# Fitting a minibinder to the helices of a tail assembly chaperone

A tryptophan stands out on the binding site of this target, a tail assembly chaperone from Burkholderiaceae. In the starting model, all three helices of an 86-residue minibinder touched that one side chain.

Target sequence: MKIQTSTGEKEVTLHVFPALTGFDLDRRYRVDYVMERESRTKRLAYTLDVLAHAEVAGARLDNEQAINAALESWKNVEAVFHAVLAYNEVDLELAEEKARWFEFAGSELAASFVAEAAQLLAPLAQIIDQQKSE

Starting binder: GPWSILANAEEQMEYAILAEKGTPPAEILIETAEEIVEEVVEEVAEETGNEVLTEIVEELLNDFLEDWKKEVRKRSKEHKKLKKNQ

The predicted pose of the binder on its target:
């Protein structure tokens, strides 16, 4: 793929994930990246692991300094990140659809499960807690 | 304890839905809820050693779970209809 930089157009080579890496990164897209949108640490770690499978001018983008120097802009980072995932057939639409379902309906159902189960057991809670062995 | 299992249930359900690929989200949510109920019942049994109390908790949670599973499936069907209209 090609990106625009301050020194002109650059070619980015995309690599196939090794088998176990691909198994891990496919699952982590849904769990670590999409789910943890507000956790800078988890999102950054995932982004770095994905970008390590991109190459510019014969060098893997396997650290923050290399990424910043080669890609320069956040738009290029986002484009290359998504391109590596797409090249490796990570289903971004499925992951986003599942996250939307949970945000729309699933979180409410999960919260009601917890609240109603706790309320159902509330008359027994004192008995349960009193009988704890320690 | 049983209260910490319930307190973590919402996050466990979200994790399970996002982790699995092929199974519909509503069925994953139901399966995870069934596992959580089993864990709560087991924890009550282990912490109290009270077989009668444990059986009461198990019956209450399983009766609730059956009704809640119906609601999950109903809302899953409603979500599919809204998606088709977009």

Every structure and every effect on binding described here was computed, and none was measured.

The tryptophan is the target's W101. Beyond it, the binder followed a long, greasy stretch of the target through L109, F113, L121 and I128, while its first helix also met a patch around target residues R27, R30 and M35. Each trial made one swap in the running best binder and was judged against it.

## The L18 contact and the interface edges

Trial 1 made the swap N50H, in the loop between binder helices 2 and 3, and predicted binding stayed about the same. N50 had hydrogen-bonded to the target's Q131, and histidine rested against that residue instead. The hydrogen bond seemed replaceable, but with nothing gained, the starting design remained the running best.

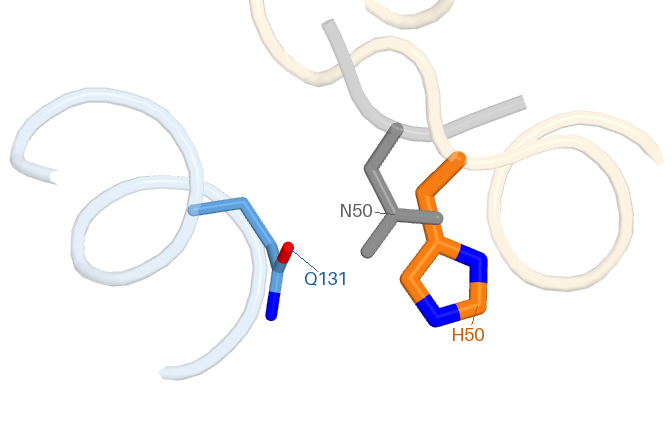
N50H beside target Q131, with the old side chain in gray, the new one in orange and the target in blue. Only one of the repeated predictions is pictured each time, with dashes for its possible hydrogen bonds; the text counts only contacts that most of the models share.

In trial 2, L18W in helix 1 was predicted to be binding-neutral. Leucine had touched the target's M35 and K98 and made a backbone hydrogen bond to R30. Tryptophan kept the packing and spread onto R30, V31, A99 and F102, but lost the hydrogen bond, and binder L6 came off target A117. Those losses may have offset the wider coverage. Leucine stayed.

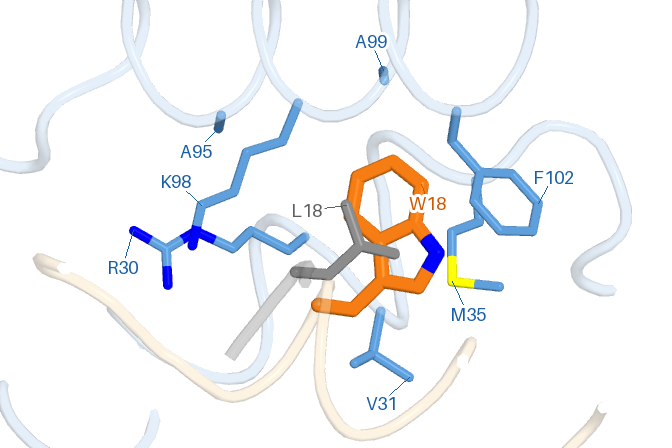
L18W among target residues R30, V31, M35, K98, A99 and F102.

For L60V in helix 3, the swap in trial 3, computed binding was steady. Both side chains lay against the target's L120, suggesting that a smaller hydrophobic group could do the same job. The swap was not kept.

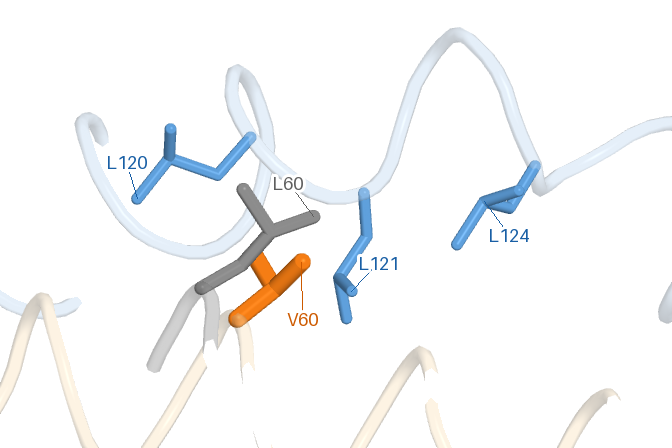
L60V near target L120, L121 and L124.

Trial 4's variant, E11D in helix 1, was predicted to bind the target better. The swap shortened an acidic side chain by one carbon while preserving its charge. Both versions only grazed the target's M35, so the contacts did not explain the gain. D11 became part of the running best.

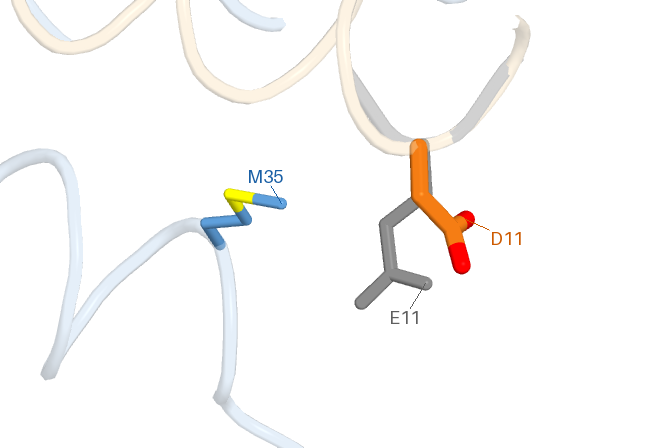
E11D next to target M35.

In trial 5, L18D in helix 1 yielded a looser binder in the prediction. Aspartate formed salt bridges with the target's R27 and R30, but gave up leucine's packing against R30, M35 and K98. The binder's E14 and Y15 also lost touch with M35. Nearby arginines can make an acid look like a natural fit, yet the charge pairs apparently did not repay the lost nonpolar contact. The swap was dropped.

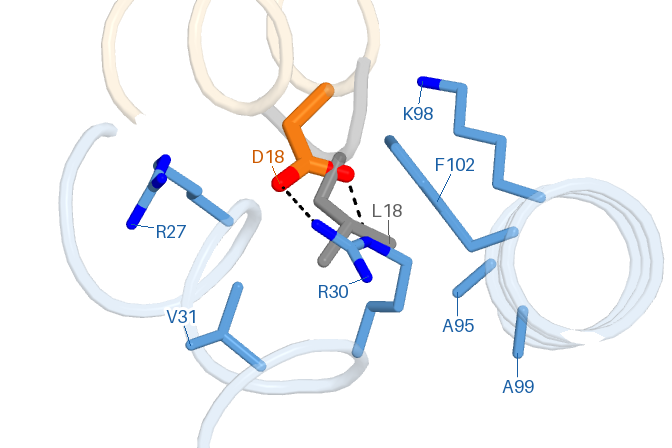
L18D with target R27, R30, V31, K98 and F102.

## Along the binder's helical faces

Trial 6 put I28P into helix 2, and predicted binding deteriorated sharply. Isoleucine had only brushed the target's K98, and proline made no lasting contact. Farther away, binder W68 lost a hydrogen bond to target S112. Proline lacks the backbone NH that a helix needs for its hydrogen bonds, so the likely cause was damage to the helix itself. I28 stayed.

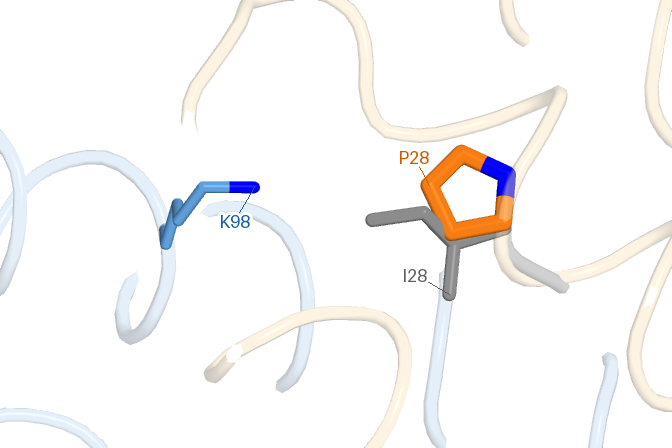
I28P near target K98.

Applied to the running best in trial 7, L61P in helix 3 strongly disfavored modelled binding. Leucine had sat against the target's A117 and L121, whereas proline hardly reached L120. Binder W3 also lost its contact with target I128 and its hydrogen bond to D129. The swap probably removed useful packing and distorted a helix at once, and it was discarded.

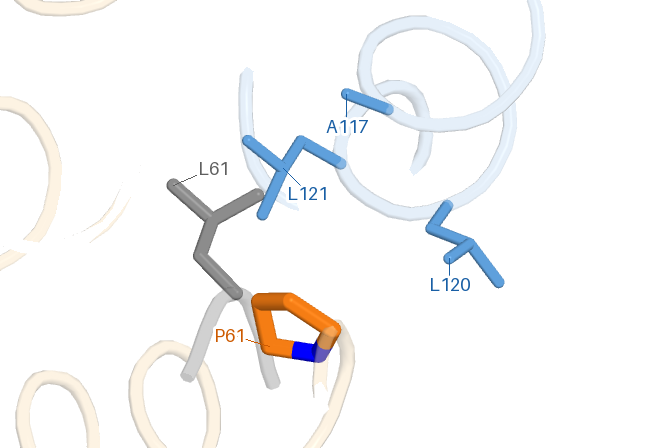
L61P with target A117, L120 and L121.

For L18F in helix 1, tested in trial 8, predicted binding was higher. Phenylalanine kept leucine's backbone hydrogen bond to the target's R30 and its packing against R30, M35 and K98, while reaching V34, A99 and F102. Elsewhere, binder R75 and E78 picked up contacts with target F104, though a few others faded, including binder I17 against W101.

A plausible reading is that a single ring covered this patch more fully than leucine while preserving the backbone bond that the bulkier tryptophan had lost. F18 joined D11 in the running best.

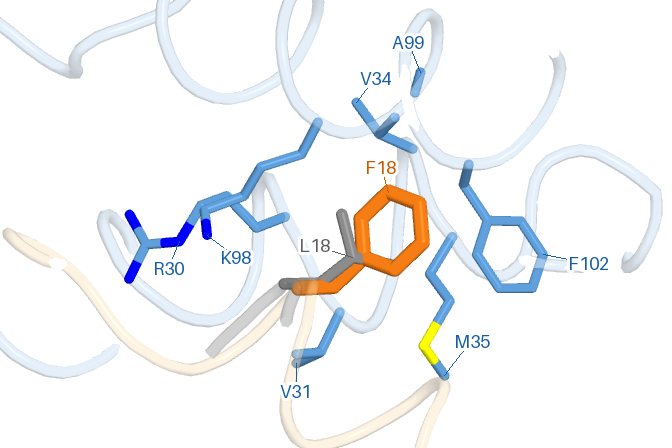
L18F among target R30, V34, M35, K98, A99 and F102.

The variant in trial 9, A33P in helix 2, was predicted to bind far worse. Alanine had nestled against the target's F113, a ring also contacted by the binder's M13, I36, V37, F64 and W68. With proline, the binder could not be placed reliably on the target, leaving no new contacts to interpret. A disrupted helix beside this hydrophobic cluster was the likely cause, and A33 stayed.

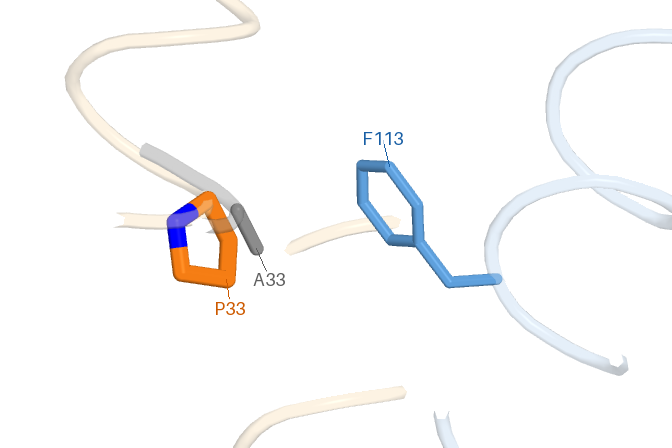
A33P beside target F113, with the variant laid onto the earlier design's pose.

In trial 10, W3F near the start of helix 1 yielded a binder computed to be roughly equivalent to the running best. Phenylalanine held on to the target's L121 and A125 but lost I128 and D129, including the hydrogen bond to D129, which its ring cannot donate. Binder L6 settled against target A117 and A118, perhaps compensating. W3 was retained.

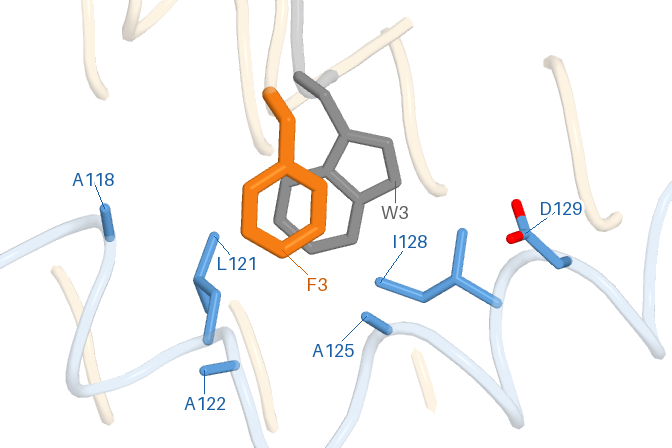
W3F with target L121, A125, I128 and D129.

## Around the target's W101, F102 and F104

With H79Y in helix 3, the swap in trial 11, predicted binding improved. Histidine had already touched the target's R100, W101 and F104. Tyrosine kept those contacts and added both packing and a hydrogen bond to E97, which binder K83 now leaned against as well. The longer, hydroxyl-tipped side chain seemed to suit a spot where aromatic residues border an acid. Y79 was carried forward with D11 and F18.

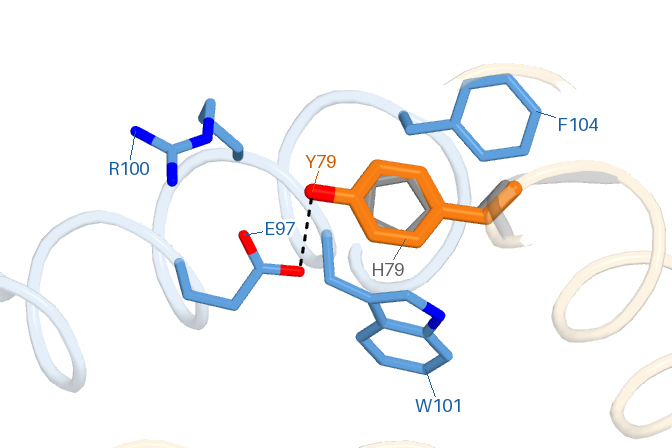
H79Y with target E97, R100, W101 and F104.

Next door, trial 12's E78K was binding-neutral in the model. Glutamate and lysine both lay against the target's F104, and binder I17 regained its contact with W101. Tolerance of a charge reversal suggested that the contact relied on the carbon stem that both side chains offer. E78 stayed.

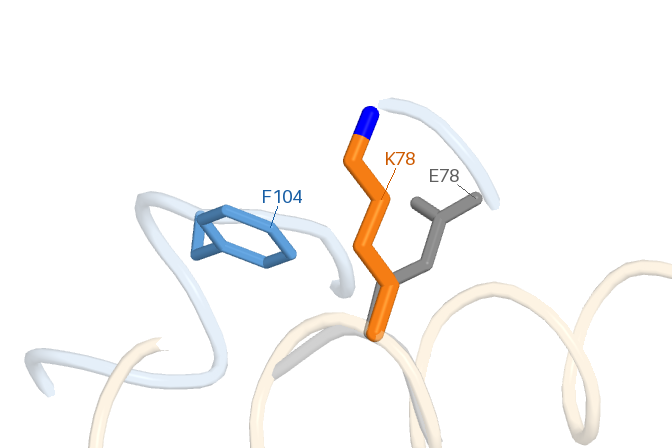
E78K beside target F104.

For F18R in helix 1, in trial 13, computed binding was far lower. Arginine retained only the contact with the target's M35, losing R30, K98, A99 and F102. Binder Y15 also lost its hydrogen bond to target R27. A positive charge was probably unwelcome near R27, R30 and K98, and together with the aspartate result, this pointed to a site that prefers an uncharged, hydrophobic side chain. F18 stayed.

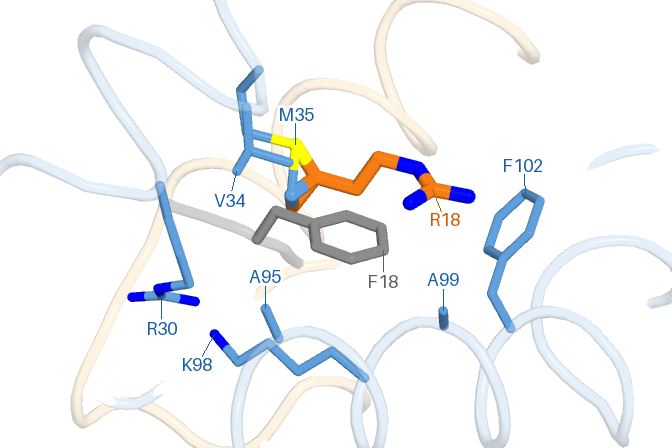
F18R among target R30, M35, K98, A99 and F102.

## The target helix from A110 to Q131

Trial 14's variant, E10K in helix 1, was predicted to bind about as well as the running best. Lysine touched the target's A110 and A111 just as glutamate had. Alanines offer no charged partner, which may be why the sign of the charge mattered little. The swap was not adopted.

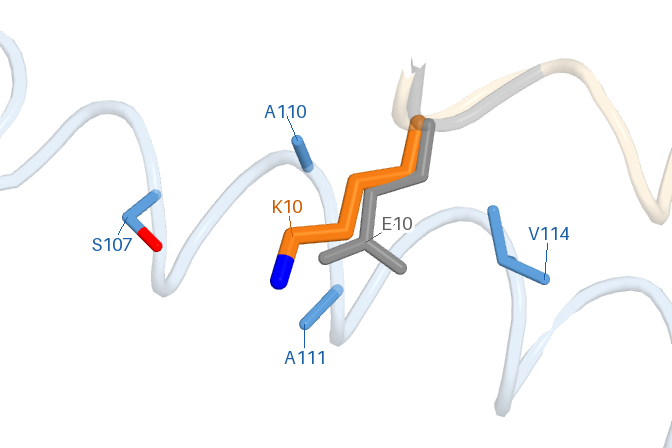
E10K with target S107, A110, A111 and V114.

At the same position, E10D in trial 15 gave a binder whose predicted affinity was on a par with the running best. Aspartate kept the target's A110 and traded A111 for V114. Binder L6 and A9 gained contacts along the target helix, while L61 lost A117. These shifts apparently balanced out, and E10 remained.

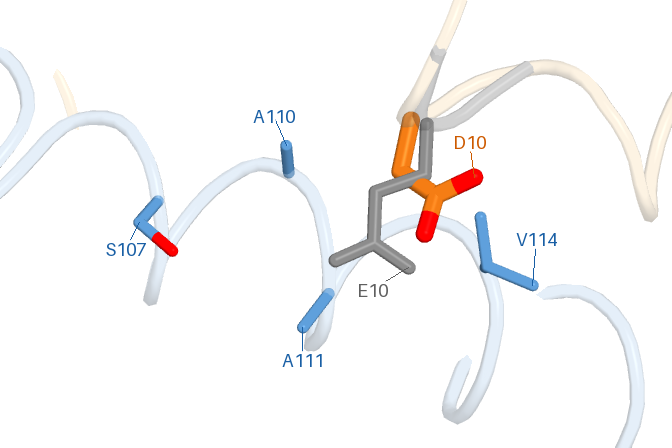
E10D with target S107, A110, A111 and V114.

Trial 16 made L6V in helix 1, and modelled binding was essentially unchanged. Leucine had skimmed the target's V114, A117, A118 and L121, while valine sat more squarely on V114 alone. Neither seemed to be a major anchor, and L6 was left in place.

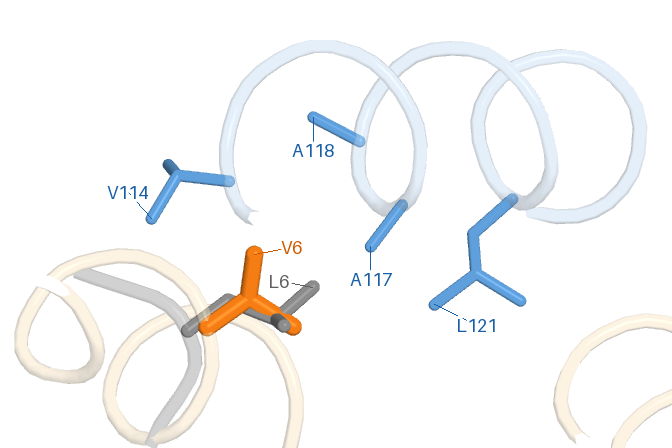
L6V near target V114, A117, A118 and L121.

In trial 17, T48S at the end of helix 2 was predicted to be neutral for binding. Without threonine's methyl group, serine kept the target's Q131 but lost I128. Hydrogen bonds from binder E47 to target S133 and from binder N50 to Q131 also disappeared. Their loss had little apparent cost, suggesting that this edge contributed only modestly. T48 stayed.

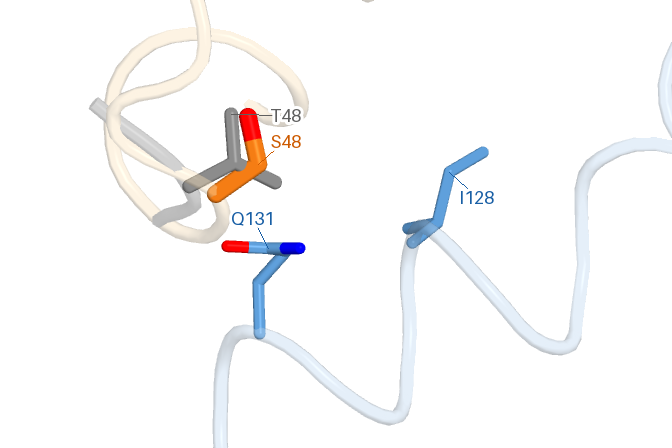
T48S beside target I128 and Q131.

## The interface as a whole

The best design overall carried E11D, L18F and H79Y. It was predicted to bind far better than the starting design, and its interface was modelled with confidence.

Final binder: GPWSILANAEDQMEYAIFAEKGTPPAEILIETAEEIVEEVVEEVAEETGNEVLTEIVEELLNDFLEDWKKEVRKRSKEYKKLKKNQ

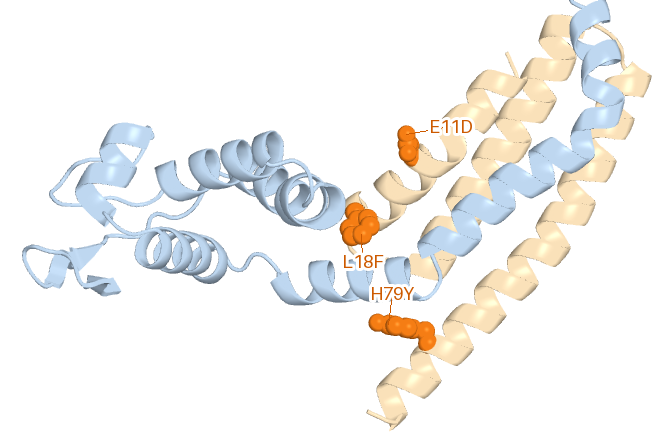
The final complex, with the target in pale blue, the binder in pale orange and the side chains changed by E11D, L18F and H79Y as orange spheres.

The predictions favored intact binder helices presenting a broad hydrophobic face. In the final model, binder M13, A33, I36, V37, F64 and W68 surrounded the target's F113, while W3, V57 and L61 covered its L121. Most of those positions were never varied, so their importance was inferred from the structure. Binder positions 3, 6, 10, 48, 50, 60 and 78 tolerated the swaps tried without benefiting from them.

On that foundation, the predictions favored phenylalanine at binder position 18, spanning the target's R30, M35, K98 and F102, and tyrosine at 79, lying against W101 and F104 while hydrogen-bonding to E97. They also preferred aspartate to glutamate at binder position 11, for no reason visible in the contacts. Extra bulk at 18 brought no predicted gain, and the choices to avoid were a charge of either sign there and proline within the helices, even at a position that hardly touched the target.